Mutations in a minibinder designed against the protease Prp

The target was the ribosomal processing cysteine protease Prp from Acidaminococcus.

Target sequence: MIAVDIYYNRHGRIRRYRVSGHAEYNPEGFDEVCYAVSLNTQVAANGLNEVLHRKVDYSIDQEDGSLAVRLVDEPDAKTDAVLKTMVCGLRHLQKTYSQDYLMIKEHRR

Starting binder sequence: MTLEEFAKELEEKFDEEDVEKIKKMGQEMAEEFKKENDDDDDDDDDDEEVKELVEGHNLAIAALIFPGSDKEEFKEIGDIALDFFKKS

Predicted starting complex, target first:
């Protein structure tokens, strides 16, 4: 199972997220669930850093592949549009492949 | 790469009918999320860059989850999407 943790600030905007675990959708080869989640979350991080030019603190554990992404500065409407698009994508992935492979956890202040 | 160029590369990977369904699904994802988050709408309307980024993101995910689990298509779609978002 993959877990994606979404962290909101007091205004309801996303300030960071974390991707951990393994889907085990196809343990013998190419795991499209793992790939799709990885793509969705990497595209979001690139949107923040390379397109919107926001400072992003991120780390990837090369041994287990976990990803932590955090906005250095206060979220705003533009960063939130990108990150909520990512959350929408995660919900569609979960609907497509079932809750057996992808869990979305929301953390509000 | 532009959103139009990205869409054109997807047309090379899918049947024309499927491309239209994928584009529609991506647009519906964007509209559905905006309706759910009404208090964010006013700030996004004036920024074409953000709008294009959101549309490209939704299009990429729609293409990825579209029925057609060919492993090679999955990886190819992913590569095209990552190239779009690098904007070198």
């Amino acid at each position: 199972m993959i877990a994606v943790d979404i962290y909101y600030n007091r205004h309801g905007r996303i300030r960071r997220y974390r991707v951990s675990g393994h889907a085990e959708y196809n343990p013998e080869g190419f795991d499209e669930v793992c790939y799709a989640v990885s793509l969705n979350t990497q595209v979001a991080a690139n949107g923040l850093n390379e397109v919107l030019h926001r400072k992003v603190d991120y780390s990837i554990d090369q041994e287990d592949g976990s990803l932590a992404v955090r906005l250095v500065d206060e979220p705003d409407a533009k960063t939130d549009a990108v990150l909520k698009t990512m959350v929408c994508g995660l919900r569609h992935l979960q609907k497509t492949y079932s809750q057996d492979y992808l869990m979305i956890k929301e953390h509000r202040r | 790469m532009t959103l139009e160029e990205f869409a054109k590369e997807l047309e090379e990977k899918f049947d024309e009918e499927d491309v239209e369904k994928i584009k529609k699904m991506g647009q519906e994802m964007a509209e559905e999320f905006k309706k759910e988050n009404d208090d964010d709408d006013d700030d996004d309307d004036d920024d074409e860059e953000v709008k294009e980024l959101v549309e490209g993101h939704n299009l990429a995910i729609a293409a990825l989850i579209f029925p057609g689990s060919d492993k090679e298509e999955f990886k190819e779609i992913g590569d095209i999407a990552l190239d779009f978002f690098k904007k070198s």

All structures described here were predicted, and every outcome was computed from their interfaces rather than measured.

The first candidate carried K71E, in the binder's fifth helix, and its predicted affinity was higher than that of the starting design. Lysine and glutamate both lay against target F30, so the contacts did not explain the gain. This became the best design so far.

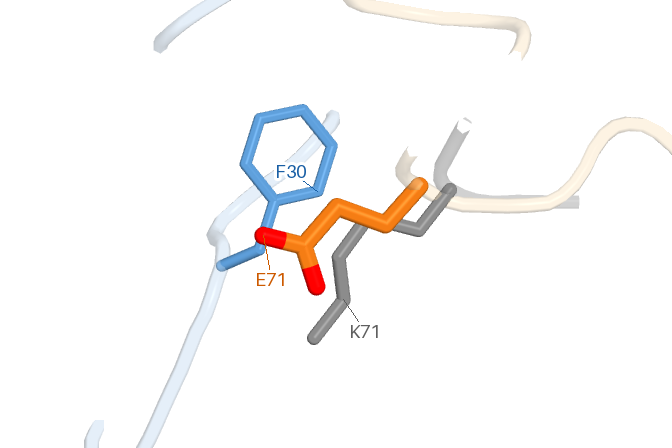
Binder mutation K71E beside target F30, with the old side chain in gray, the new one in orange and target residues in blue. Only one of the repeated predictions is pictured each time, with dashes for its possible hydrogen bonds; only those that persist from model to model count as bonds in the text.

The second candidate combined M29F, E36D, H57Y and K75E. The modelled interface deteriorated sharply, and the set was rejected. Binder M29 had touched target H92, E36 had formed a salt bridge with target R91, and K75 had rested on target F30. Binder H57, in the fourth helix, had hydrogen-bonded to target N40 while contacting V43, T85 and M86. The mutant could not be placed reliably on the target, leaving the responsible mutation unidentified.

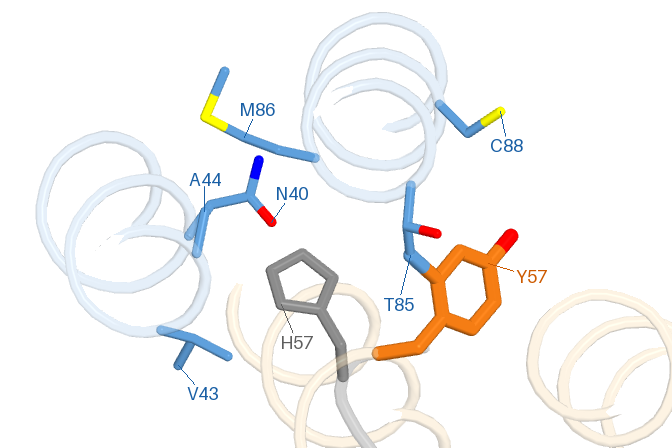
H57Y with target N40, V43, A44, T85, M86 and C88.

With L64V, in the fourth helix, computed binding went down, and leucine was retained. It had reached target Y35, A36 and L39, whereas valine met only A36 and L39. The shorter side chain probably covered too little of this hydrophobic patch.

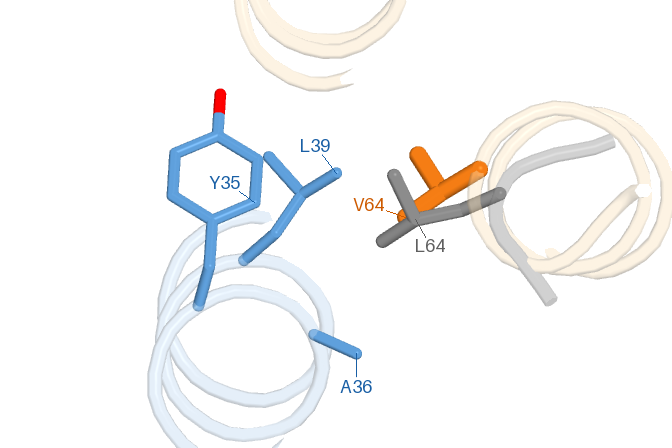
L64V with target Y35, A36 and L39.

E32D, L53V, E71A and K87E together lowered predicted affinity and were discarded. Binder D32 preserved the hydrogen bond to target H92, A71 still touched target F30, and V53 added target V82 to its contact with V51. Binder residue 87 had no stable partner in either form. These contacts offered no clear cause.

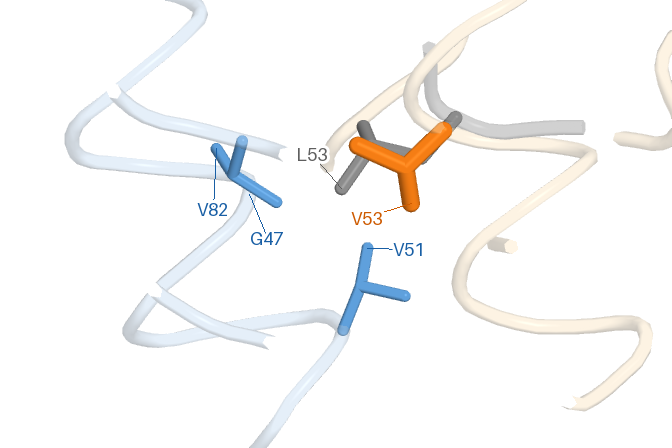
L53V with target G47, V51 and V82.

D44V, in the third helix, left computed binding about the same and was not adopted. The aspartate had made no consistent contact, while valine settled against target A77 and A81. Although a nonpolar side chain suits these alanines, the added contact brought no evident benefit.

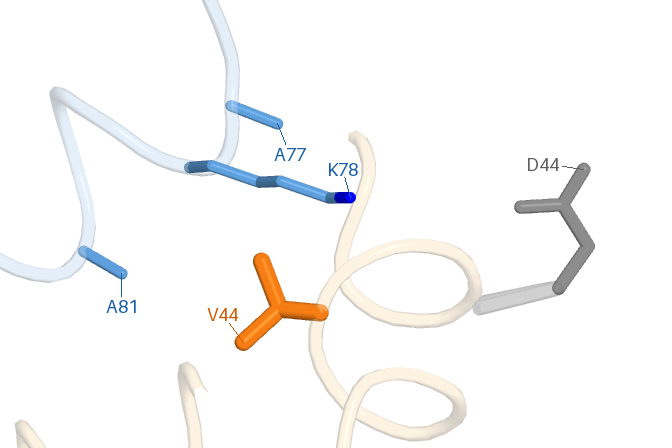
D44V near target A77, K78 and A81, with the old binder superimposed on the new pose.

The sixth candidate introduced I61T, E71R, F85L and K86L. The modelled interface improved, and all four were carried forward. Where binder I61 had simply rested on target N40, threonine hydrogen-bonded to it and also touched G89. Binder R71 kept the contact with target F30, hydrogen-bonded to its backbone, reached N26 and formed a salt bridge with target E32, a natural partner for a positive side chain.

At the binder's far end, L85 took over the phenylalanine's contact with target V43. Binder L86 lay against target V43 and N46, where lysine had only grazed N46 and E50. Elsewhere, binder M29 gained target C88, I65 gained target T96, and D79 hydrogen-bonded to target Y35 through a backbone group. No single mutation could be credited.

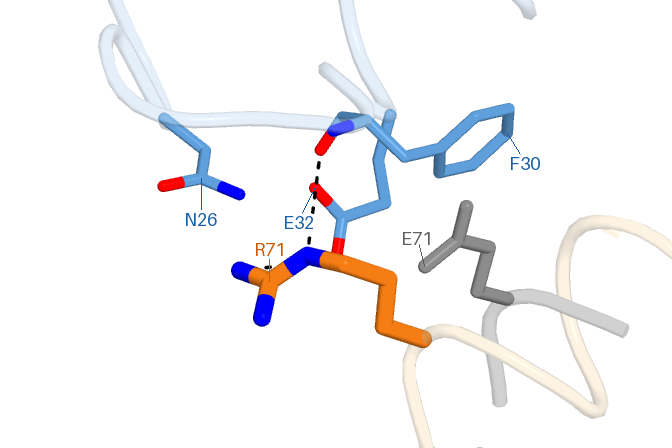
E71R with target N26, F30 and E32.

Computed binding went up with F33V, in the second helix, and this candidate became the best design so far. Phenylalanine had contacted target A81 and K84, while valine contacted K84 and C88. New contacts also appeared between binder E32 and target C88, binder D47 and target K78, and binder I65 and target H92. Removing the bulky ring may have let the binder sit more snugly against this target helix.

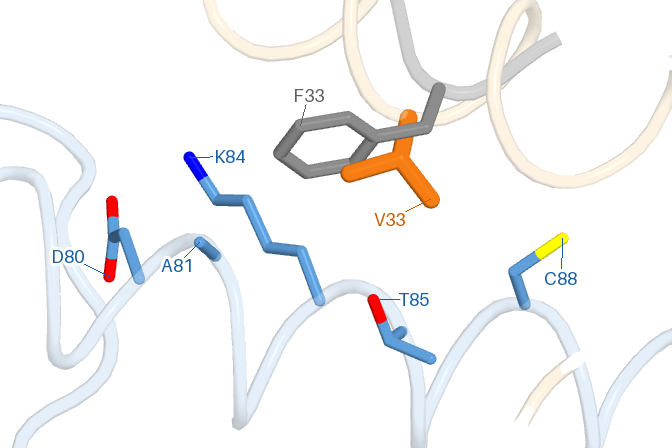
F33V with target D80, A81, K84, T85 and C88.

S88A, at the binder's last residue, was expected to hurt and was dropped. Serine and alanine each only brushed target E50, so the reason was unclear.

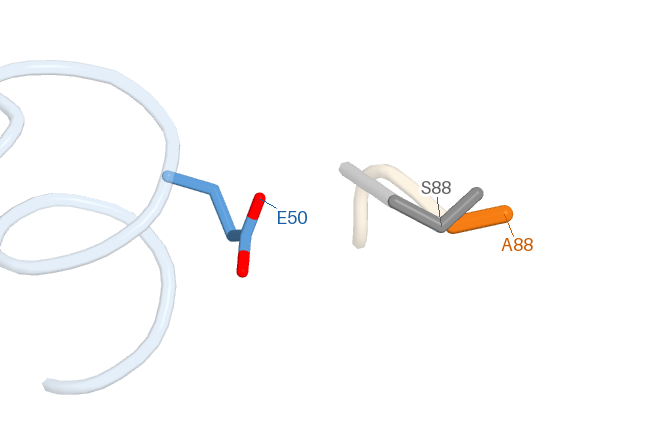
S88A beside target E50.

Predicted affinity was lower with L82I, in the fifth helix, and leucine stayed. Both isomers contacted target Y35 and L39, but a backbone hydrogen bond between binder K87 and target N46 disappeared. Isoleucine branches closer to the main chain, which may have shifted the end of the helix and the tail beyond it.

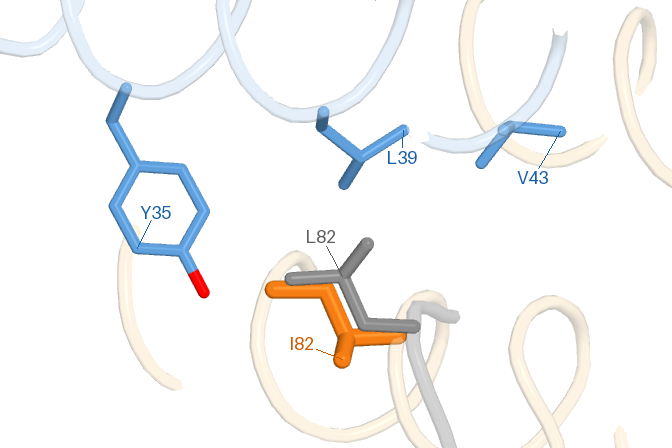
L82I with target Y35, L39 and V43.

The tenth candidate paired two loop mutations, N37E and K87D. The modelled interface deteriorated, and neither was kept. Binder N37 had hydrogen-bonded to target K84, but glutamate merely skimmed A81 despite having a charge complementary to that lysine. Binder D87 lost both the backbone hydrogen bond to target N46 and the contact with V51. Binder R71 also lost its hydrogen bond to target F30. Any of these losses could have contributed.

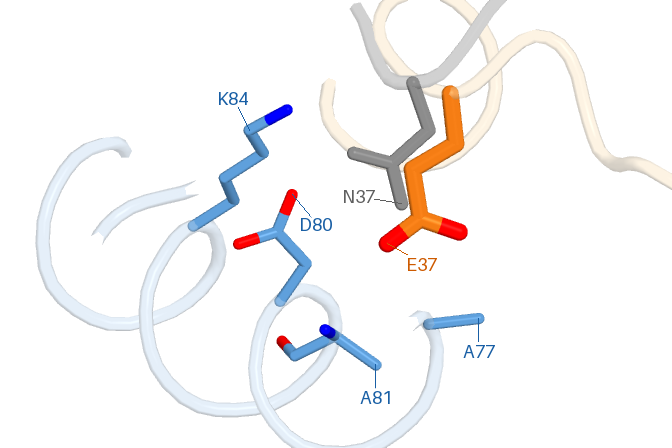
N37E with target A77, D80, A81 and K84.

D44V and T61M together raised predicted affinity, giving a new best design so far. Binder D44 had by now been touching target A81, and valine extended this to A77 and K78. Binder M61 gave up the threonine's hydrogen bond to target N40 but packed against N40 and G89, where a flexible nonpolar chain could plausibly fill the space left by glycine. D44V alone had been neutral, which hinted at a role for methionine, but that comparison involved an earlier design and did not settle the matter.

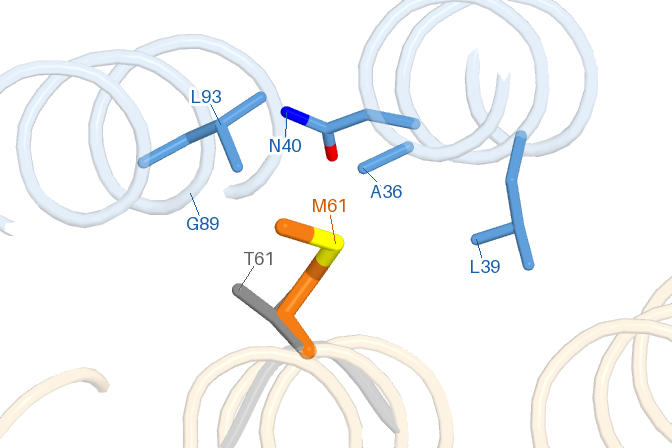
T61M with target A36, L39, N40, G89 and L93.

Computed binding fell steeply with L85I, at the end of the fifth helix, and the mutation was rejected. Isoleucine still met target V43, but binder L86 lost its own contact with V43, and binder K87 lost its backbone hydrogen bond to target N46. As at position 82, branching near the main chain may have displaced the tail.

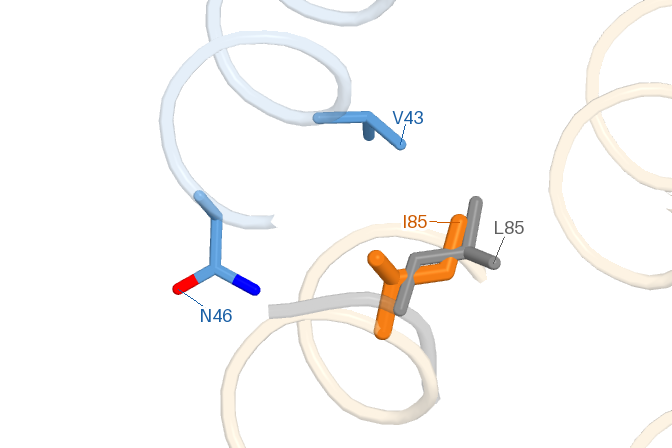
L85I with target V43 and N46.

The loop mutations D47P and L86R were jointly expected to hurt substantially and were set aside. Binder P47 still touched target K78 but could not form the aspartate's salt bridge. Binder R86 left target V43 and scarcely reached N46, consistent with a charged group being ill suited to a nonpolar contact. Binder V44 also came away from target A77, K78 and A81. New contacts of binder V33 with target T85 and binder M61 with target L93 evidently did not compensate.

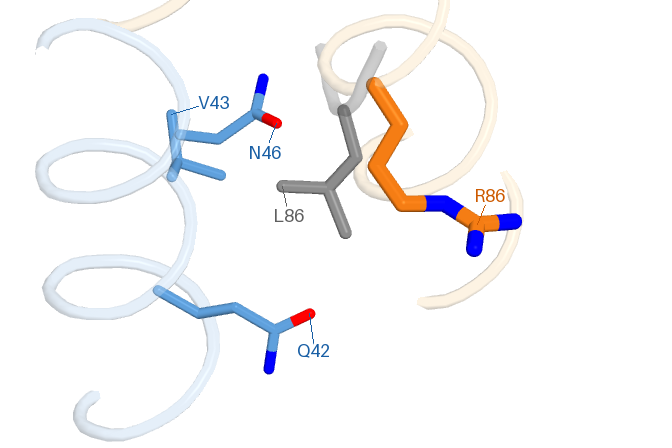
L86R with target Q42, V43 and N46.

D43N, in the third helix, made no appreciable difference to predicted affinity, so aspartate remained. Both residues made only marginal contact with target K78, suggesting that this charge mattered little.

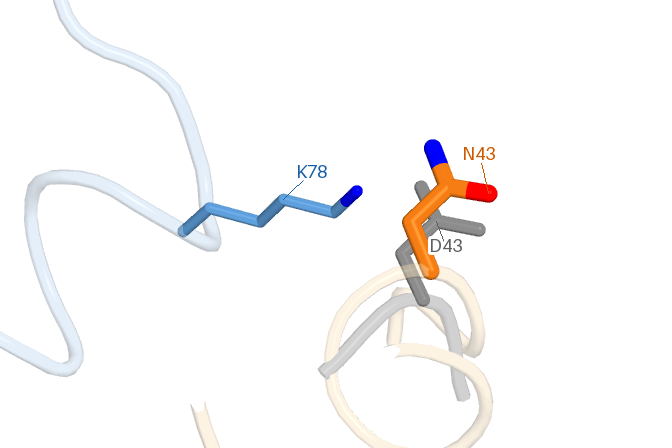
D43N beside target K78.

With E36R and R71F, the modelled interface deteriorated, and the pair was not retained. In the second helix, binder R36 replaced a salt bridge to target R91 with a close approach of two positive charges. Binder F71 still lay on target F30 but lost the hydrogen bond to its backbone and the salt bridge with target E32. Elsewhere, binder V33 gained target T85 as V54 lost it, and binder L53 gained target V82. Either mutation could plausibly have caused the decline.

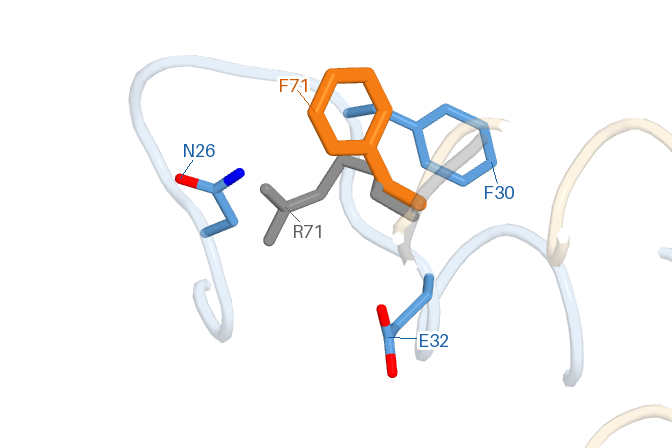
R71F with target N26, F30 and E32.

D79M, in the fifth helix, lowered computed binding and was rejected. Aspartate had hydrogen-bonded to target Y35, which the nonpolar methionine hardly touched. Binder H57, L64 and I65 lost packing against target N40, L39 and T96, respectively, while binder M61 gained target L93 and L64 gained target A36. The aspartate may therefore have helped position the neighboring helix as well.

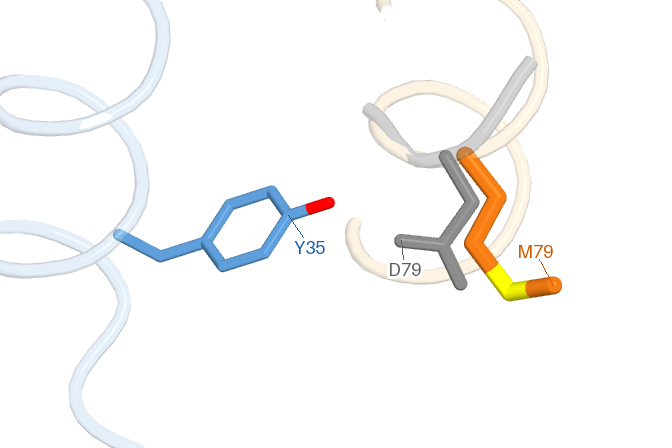
D79M beside target Y35.

The best design overall was the eleventh candidate, which differed from the start by F33V, D44V, I61M, K71R, F85L and K86L. Its interface was modelled with confidence, and its predicted affinity was far higher than that of the starting design.

Final binder sequence: MTLEEFAKELEEKFDEEDVEKIKKMGQEMAEEVKKENDDDDDDVDDDEEVKELVEGHNLAMAALIFPGSDREEFKEIGDIALDFLLKS

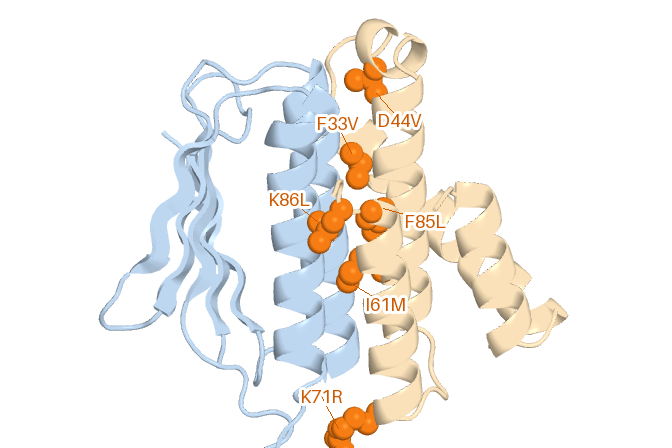
The final complex, with the target in pale blue, the binder in pale orange and side chains that differ from the start as orange spheres.

Overall, the predictions favored nonpolar side chains of the right shape against the target's helices. These were leucine at binder positions 64, 82 and 85, facing target L39 and V43, and valine rather than phenylalanine at 33, facing target K84 and C88. Binder V44, M61 and L86 were favored only as parts of combinations. Binder H57 remained central, hydrogen-bonded to target N40, although it was never varied alone.

Around this core, the favored design paired binder E36 with target R91, binder D47 with target K78 and binder R71 with target E32, and hydrogen-bonded binder D79 to target Y35 and binder K87 to target N46. The predictions argued against shortening binder L64, placing isoleucine at 82 or especially 85, and introducing D79M or S88A. Less directly, they also disfavored breaking the salt bridges or putting arginine at binder position 36 or 86.